The starting design is a 117-residue nanobody that sits with all three of its complementarity-determining regions (CDRs), and part of its framework, against one face of an ArsR family transcriptional regulator from Campylobacteraceae. Proteins of this family are typically DNA-binding repressors, and the chain used here may be a single domain of the full protein. Both chains are numbered sequentially from the first residue shown. The structures and the effects of mutation described below are all computed, and none has been measured by experiment.

The target sequence is: MVLNLTNSLQIYKKLLGEKKVEIIEFLATSPDKYGFINLTIDEICKATNSSKPTVIDTLALLRKKGVMKRIKNGVYKLTL
The starting nanobody sequence is: QVQLQESGGGLVQAGGSLRLSCKASGITVDEYKMTWYRQAPGKERELVALILNNGHSKTVDSVKGRFTISRDNVQNTVYLEMNNLKPEDTAVYYCNARNAFYDPDYWGQGTQVTVSS

Predicted complex (target, then binder):
Amino acid sequence: MVLNLTNSLQIYKKLLGEKKVEIIEFLATSPDKYGFINLTIDEICKATNSSKPTVIDTLALLRKKGVMKRIKNGVYKLTL
Amino acid sequence: QVQLQESGGGLVQAGGSLRLSCKASGITVDEYKMTWYRQAPGKERELVALILNNGHSKTVDSVKGRFTISRDNVQNTVYLEMNNLKPEDTAVYYCNARNAFYDPDYWGQGTQVTVSS
């Protein structure tokens, strides 16, 4: 995490909780060269040491807000 | 034909180190999510580490700080560097390759790692 993002990161942590921010940051760095995130829910859980309900809630929030689309099971795309 | 060939397993005393290799043919490792799994007798296969197409990698908490996954695109090989090995790390280690769209998962045949106390 770069130091010039510290205020924004703290705001996001207050709004969403630290674990959801961690999951979002991981997903944001995960797209391949075609823009696809190739991660199952179990892989996200284990890579971020997060509970399955927390990962599912985070994915649902991103999809509800229109910033991520589920292409198929285990494949997502950011729609920023 | 796609093949994943694991190597580098063996018998090592607790506290020791091993480096596993997964050499791929028929695919290029940087176009796949490459994953190491392990399976101990009587247990389910479990994730150990993954390296994404873009080169970012993660390890699970139980091996964090001890295991490192890496990729050499020139040799078309993925490595698992294992340090400070413990008896609970004893398992068959499998290499897996997954692409989002075109192929089913590819699996190697596994390499045995045995850590004696």

In the modelled complex, CDR1 contributes the binder's K33, which forms a salt bridge with target E43 and a hydrogen bond to the backbone of target N38, while the binder's E31 pairs with the target's K33. In CDR2, L50 and L52 lie against target E43, S30 and L39, N54 and H56 hydrogen-bond to the backbone of the loop around T29 and P31, and K58 rests on F26 and A47. Framework residues L47, V60 and D61 extend the contact to target K46 and N49. In CDR3, R98 hydrogen-bonds to N38 and to the backbone of G74, A100 touches N38 and V75, and F101 lies in a nonpolar patch made by F36, I71 and V75. This design is the first reference.

After N53R, the binder is predicted to show a loss in affinity relative to the reference. N53 lies in CDR2, where it rests against target D32. The model of the variant is not reliable enough to show where the arginine goes. Its positive charge might be expected to suit D32, so the loss may instead reflect the size of the side chain. The reference is unchanged.

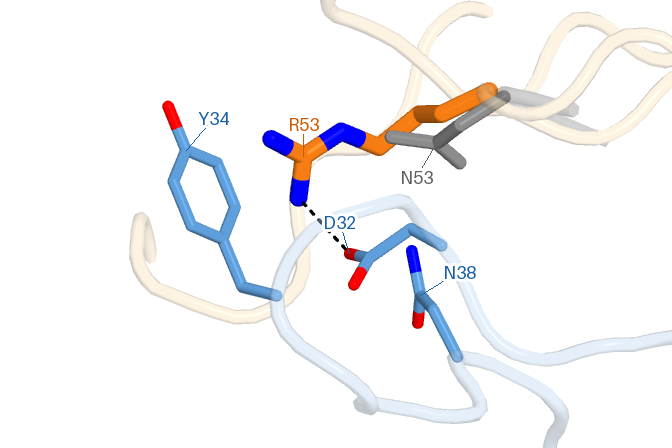
Close-up of N53R with target residues D32, Y34 and N38, showing the old side chain in gray, the new one in orange and the target in blue. The close-ups each come from a single predicted structure, whose polar contacts are dashed; a bond that most other predictions lack is treated as absent in the text.

The binder is changed by F101V, and what follows for binding is a predicted impairment. In the reference, F101 of CDR3 fills the patch formed by target F36, I71 and V75. Valine is also nonpolar, but it is much smaller and lacks the aromatic ring, so it probably covers this patch less well. The variant's own contacts cannot be read with confidence, and F101 is retained.

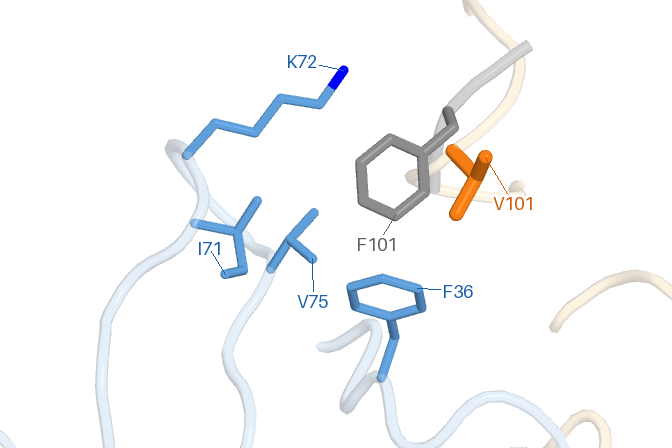
Close-up of F101V with target residues F36, I71, K72 and V75.

For this binder, R98W is predicted to hinder binding. The side chain of R98 in CDR3 hydrogen-bonds to target N38 and to the backbone of G74, and its own backbone also bonds to N38. Tryptophan is bulky and uncharged, and it probably cannot replace both side-chain bonds. The modelled placement of the variant is too uncertain to show what remains, and the reference stands.

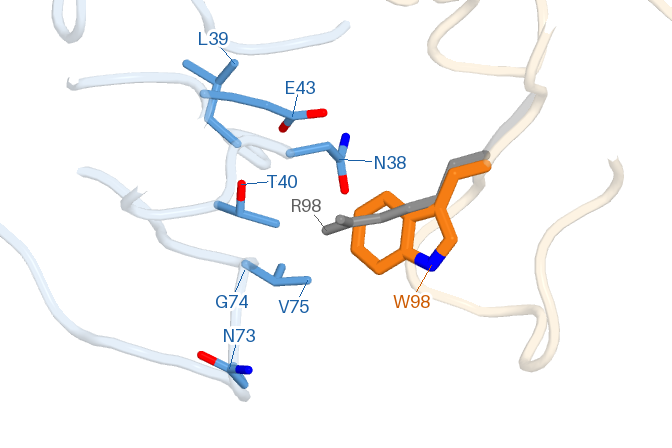
Close-up of R98W with target residues N38, L39, T40, E43, N73, G74 and V75.

The variant carrying V29I and K58R together probably binds the target better, according to the prediction. V29, in CDR1, has no lasting contact with the target, and neither does the isoleucine that replaces it. In CDR2, R58 keeps the contact of K58 with target F26 and A47 and adds a hydrogen bond to the backbone of A47. That bond is a plausible source of the gain, but the two mutations are not tested apart. Both are carried forward into the new reference.

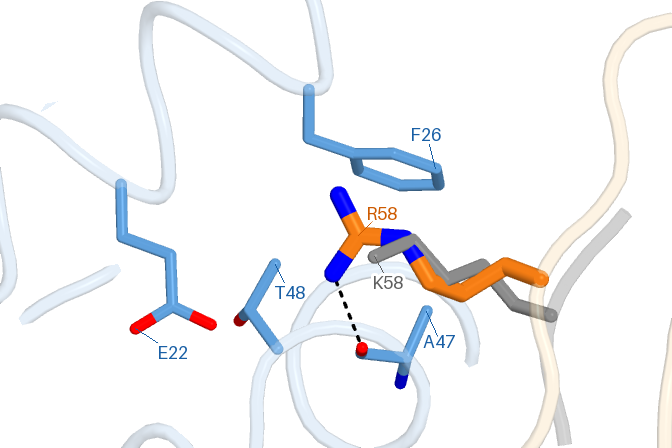
Close-up of K58R with target residues E22, F26, A47 and T48.

The predicted binding of the A100G variant underperforms that of the reference. A100, in CDR3, touches target N38 and V75 with its side chain and hydrogen-bonds to K72 through its backbone. Glycine has no side chain to make the first two contacts, which may account for the loss, and its backbone now bonds to N38 instead. The neighbourhood shifts as well: R98 regains a bond to the backbone of G74 but loses its backbone bond to N38, while L52 leaves L39 and H56 loses its bond to T29. Alanine stays.

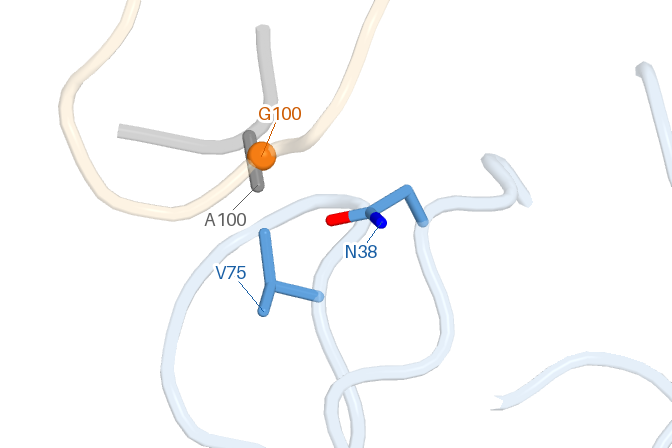
Close-up of A100G with target residues N38 and V75.

Here is the call for N99L: predicted binding is sharply down. N99 is a CDR3 residue that makes only marginal contact with target N38, so the contacts alone do not explain so large a drop. Leucine exchanges a polar side chain for a nonpolar one beside a polar target residue, which may be part of the cost. No dependable model of the variant is available to test this, and the reference is kept.

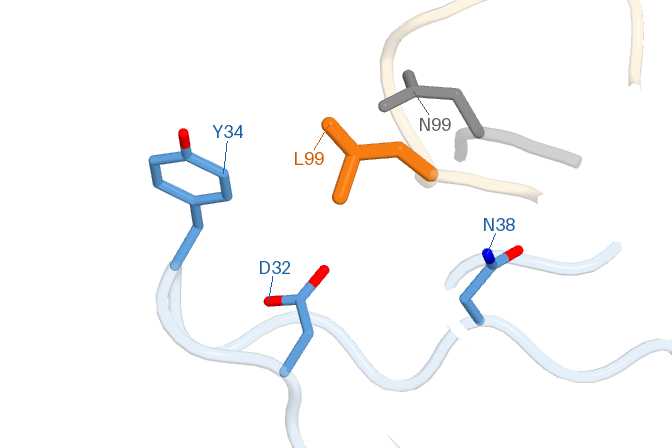
Close-up of N99L with target residues D32, Y34 and N38.

After R58K and P104E, the binder is predicted to show a loss in affinity relative to the reference. R58 touches target F26 and A47 and hydrogen-bonds to the backbone of A47, whereas P104, in CDR3, has no stable contact with the target. Lysine keeps the positive charge at position 58 but may not recover the arginine's bond. The glutamate adds a negative charge whose effect is unknown. With the two mutations combined and the variant's pose uncertain, the loss cannot be assigned to either, and neither is kept.

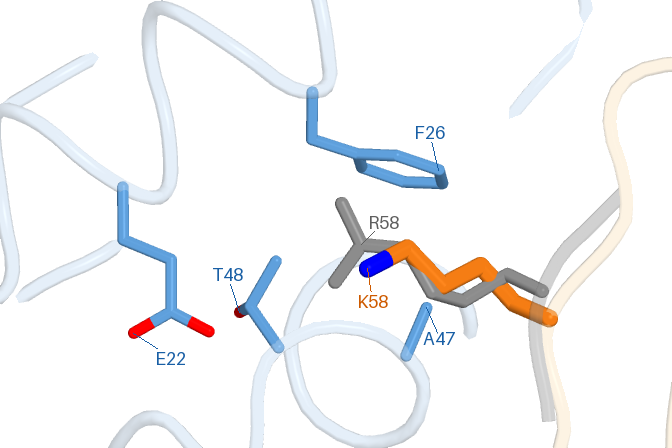
Close-up of R58K with target residues E22, F26, A47 and T48.

The binder is changed by N54Y and N99Y, and what follows for binding is a large predicted impairment. N54 uses its side chain to hydrogen-bond to the backbone of target T29 and P31, and N99 lies at the edge of the contact near N38. Tyrosine lacks the amide group of asparagine and is far larger, so the paired bonds of N54 are probably lost. The variant is not modelled reliably, however, and the share of each mutation remains unknown. Both asparagines stay in the reference.

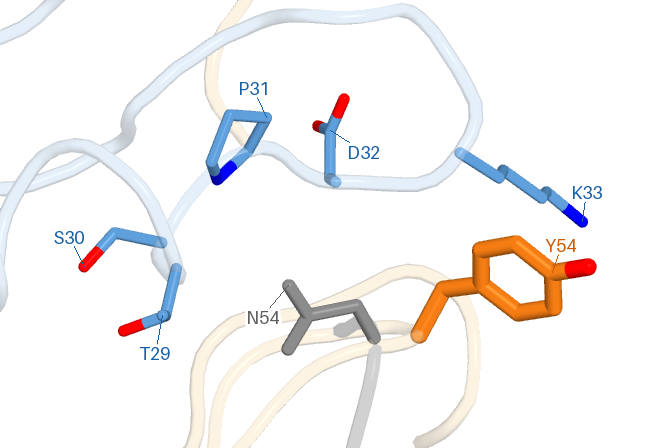
Close-up of N54Y with target residues T29, S30, P31, D32 and K33.

For this binder, K33L and A100P together are predicted to hinder binding. The binder's K33 forms the salt bridge with target E43 and bonds to the backbone of N38, and A100 touches N38 and V75 while its backbone bonds to K72. Leucine has no charge with which to answer E43, a likely part of the cost. Proline also alters the backbone of CDR3, and nothing here separates the two effects. The model gives no trustworthy view of the new contacts, and the reference does not change.

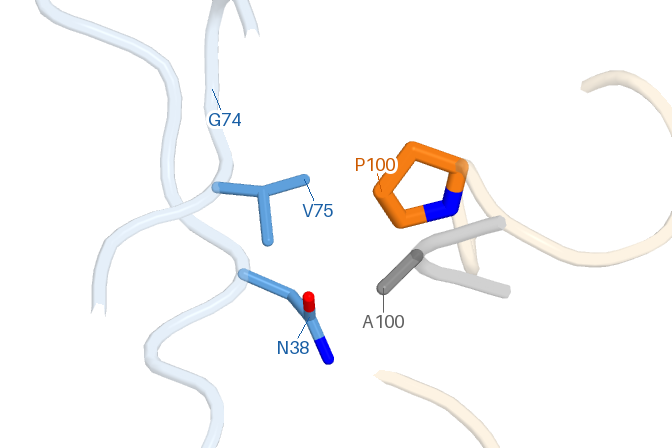
Close-up of A100P with target residues N38, G74 and V75.

The H56V variant probably binds the target better, according to the prediction. In the reference, H56 of CDR2 touches target T29 and hydrogen-bonds to its backbone. Valine keeps the touch and gives up the bond, and R58 also loses its bond to the backbone of A47. The gain therefore comes despite fewer hydrogen bonds. A compact nonpolar side chain may simply suit this spot better than a larger polar one. H56V is carried forward.

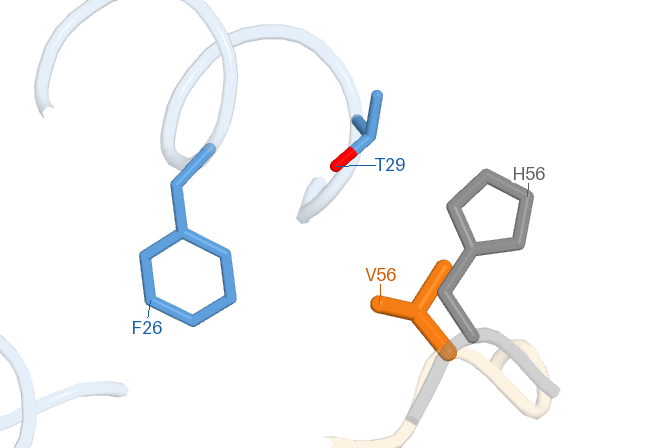
Close-up of H56V with target residues F26 and T29.

The predicted binding of the L52W variant underperforms that of the reference. L52, in CDR2, lies against target S30 and L39. Tryptophan keeps both contacts and reaches F26, and elsewhere E31 engages Y34 while the binder's Y37 bonds to E43. Against these gains, the binder's K33 no longer lies against E43, N54 loses its bond to T29, and V56 loses its contact with T29. The larger ring system probably gains its own contacts at the expense of its neighbours. L52 remains.

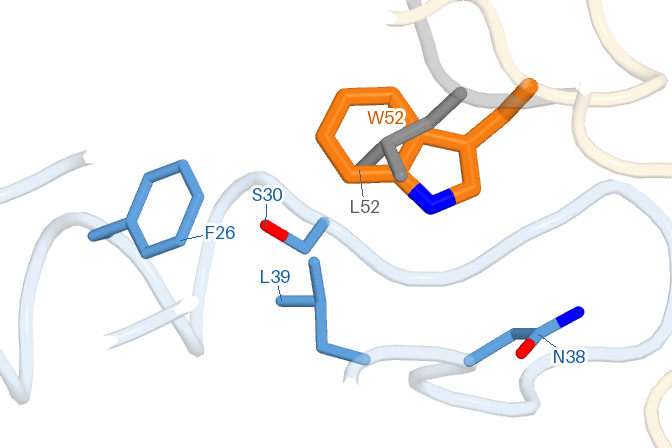
Close-up of L52W with target residues F26, S30, N38 and L39.

Here is the call for R58A: predicted binding is up. Although alanine is much smaller than arginine, it still touches target F26 and A47. L50 gains contact with L39, and D61 loses its hydrogen bond to N49. This suggests that the length and charge of the arginine are not needed beside these two nonpolar residues. R58A enters the reference, so position 58 is now alanine.

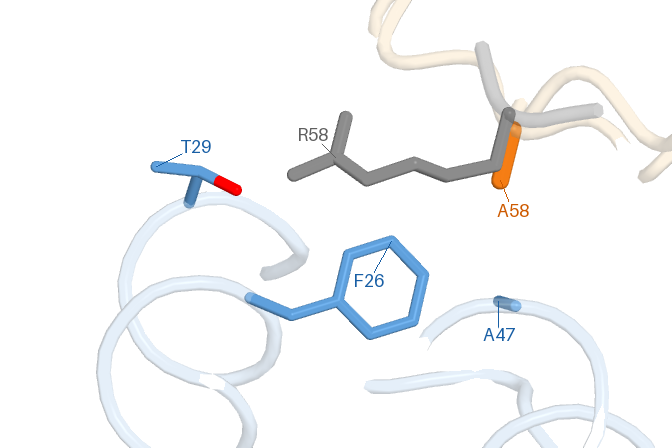
Close-up of R58A with target residues F26, T29 and A47.

After L52Y and F101K, the binder is predicted to show a large loss in affinity relative to the reference. L52 lies against target S30 and L39, and F101 occupies the patch of F36, I71 and V75. Lysine places a positive charge where the target offers a nonpolar surface, which is probably unfavourable. Tyrosine is also bulkier than leucine, and the two effects cannot be separated. The variant has no reliable model of its own, and both original residues are retained.

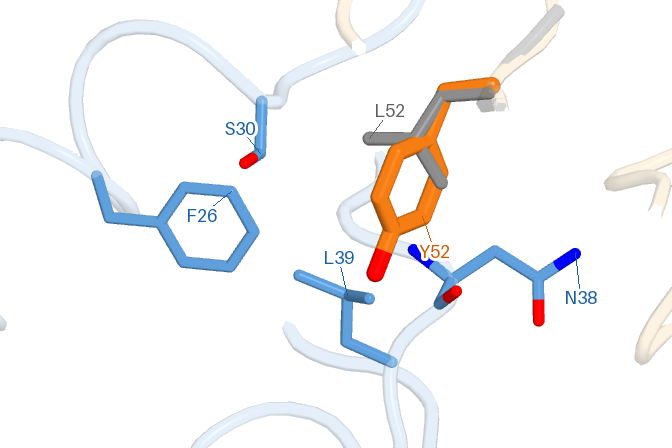
Close-up of L52Y, laid onto the pose of the earlier design, with target residues F26, S30, N38 and L39.

The binder is changed by T35H, and what follows for binding is a large predicted impairment. T35, in CDR1, has only a glancing contact with target E43. Histidine forms a hydrogen bond to E43, yet the binder's K33 and L47 both lose their packing against that same residue, and R98 loses its backbone bond to N38. The added bulk probably disturbs an arrangement that already serves E43 well. The threonine is kept.

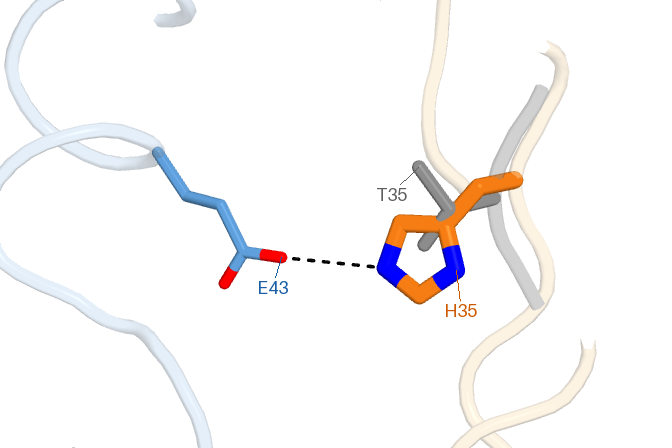
Close-up of T35H with target residue E43.

For this binder, A58I is predicted to hinder binding. Isoleucine touches the same target residues as alanine, F26 and A47, and R98 even gains hydrogen bonds to N38 and to the backbone of G74. In exchange, V56 leaves T29, D61 leaves N49 and F101 leaves V75. Isoleucine is branched close to the backbone, and this stiff bulk may fit poorly even though its nonpolar character matches the surroundings. Alanine stays at position 58.

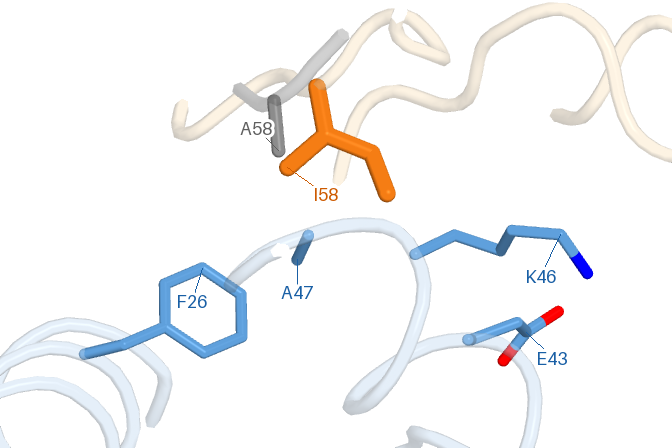
Close-up of A58I with target residues F26, E43, K46 and A47.

The K33N variant probably binds the target much worse, according to the prediction. Asparagine keeps the hydrogen bond to the backbone of target N38 and forms another to E43, but the salt bridge is gone, as is the packing against N38. L47, L50 and L52 also lose contacts, with E43, L39 and S30 respectively. A neutral, shorter side chain is probably a poor substitute for a lysine facing a glutamate. The reference keeps its lysine.

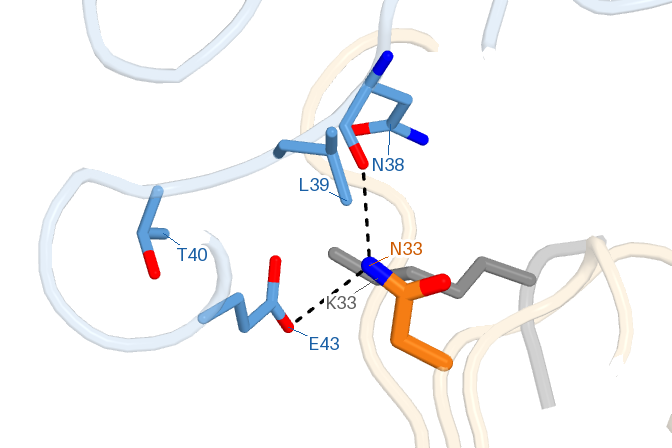
Close-up of K33N with target residues N38, L39, T40 and E43.

The predicted binding of the V56L variant underperforms that of the reference. V56 touches target T29 alone, whereas leucine touches F26, T29 and S30. The only recorded loss is the contact of F101 with V75, some distance away in CDR3. The local contacts thus point the opposite way from the outcome, and the extra size of leucine may carry a cost that they do not show. Valine is retained.

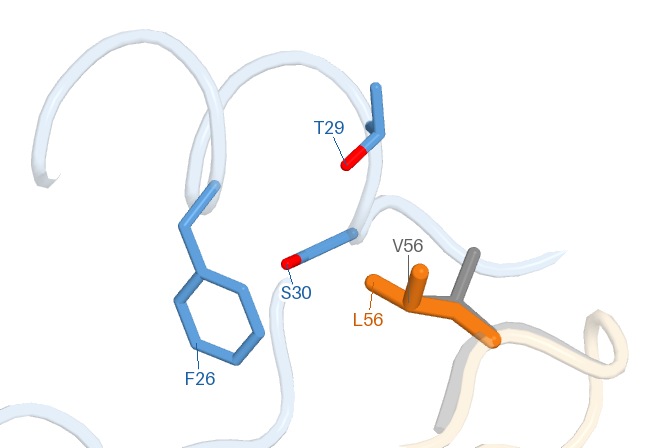
Close-up of V56L with target residues F26, T29 and S30.

Here is the call for N53A: predicted binding is up. In the current reference, N53 only grazes target D32, and alanine does the same. No other contact changes, so the contacts offer little explanation. The polar group of the asparagine may have contributed nothing useful here, which would leave a small side chain sufficient. N53A is carried forward.

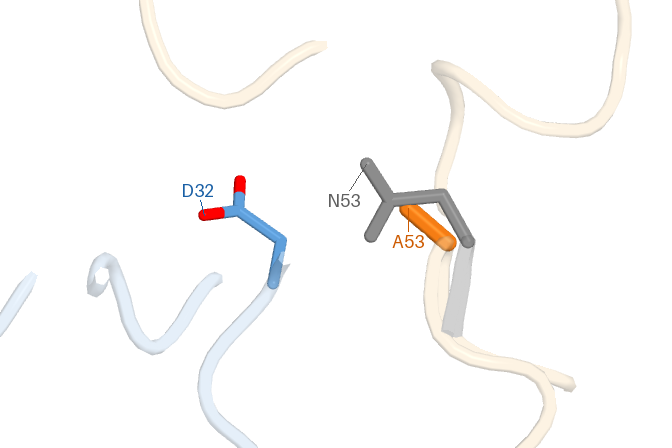
Close-up of N53A with target residue D32.

After A58R, the binder is predicted to show parity in affinity with the reference. Arginine touches target F26 and A47 just as alanine does, while L50 loses its contact with L39. The earlier change from arginine to alanine was predicted to help, but it was made while N53 was still present, so the preference between the two residues may depend on the rest of the design. The long, flexible arginine appears to be tolerated without being required. The reference keeps alanine.

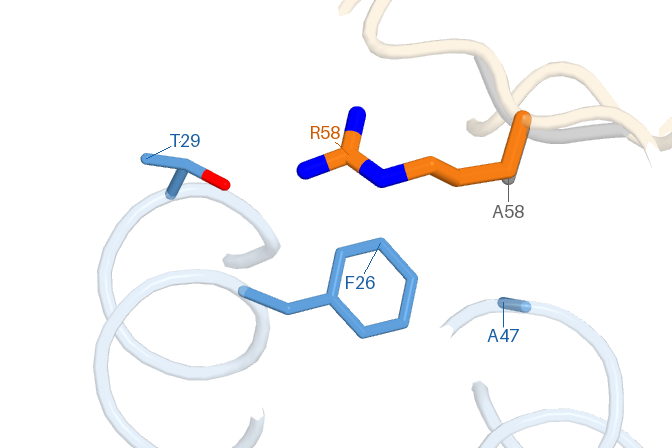
Close-up of A58R with target residues F26, T29 and A47.

The best design overall is therefore the reference that carries V29I, N53A, H56V and K58A relative to the starting nanobody. Its predicted binding is far better than that of the starting design, and its interface is modelled with confidence.

The final nanobody sequence is: QVQLQESGGGLVQAGGSLRLSCKASGITIDEYKMTWYRQAPGKERELVALILANGVSATVDSVKGRFTISRDNVQNTVYLEMNNLKPEDTAVYYCNARNAFYDPDYWGQGTQVTVSS

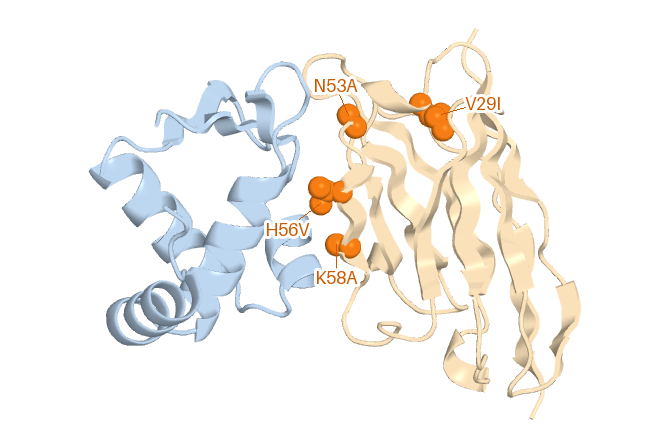
The whole final complex, with the target in pale blue, the binder in pale orange and the side chains that differ from the starting design as orange spheres.

Taken together, the predictions favor a binder that meets this target with a few specific polar contacts set among compact nonpolar ones. The clearest polar requirement is a lysine at position 33, long enough and positively charged to pair with target E43 while bonding to the backbone of N38. Asparagine there is strongly disfavored, and leucine appears only in a losing pair. R98 is best kept for its contacts with N38, since tryptophan is disfavored. N54 bonds to the backbone of T29 and P31, and its only replacement, tyrosine, was tested alongside a second mutation, so the case for asparagine is reasonable but not isolated.

The nonpolar positions call for particular sizes. Position 101 favors a large aromatic side chain against F36 and V75: valine is disfavored, and lysine fails in combination with another change. Position 100 favors alanine over glycine, with proline unresolved because it was paired with K33L. Position 52 favors leucine over tryptophan, and tyrosine was tested only beside F101K. L47 and L50 support the contact around E43, but neither was varied, so nothing is known of the alternatives.

The edge of CDR2 favors restraint. Alanine is preferred to asparagine at position 53, and arginine was disfavored there against the original asparagine. Valine is preferred to both histidine and leucine at position 56. At position 58, alanine and arginine are both acceptable, while isoleucine is not favored. The contribution of V29I remains unknown, because it was introduced only together with K58R.

What the predictions advise against is bulk added where the binder already fits closely. Histidine at position 35 and leucine at position 99 are both strongly disfavored, although the residues they replace make little contact of their own. L52W, T35H and V56L carry a related warning: a mutation can gain contacts at its own position and still be predicted to weaken the interface as a whole.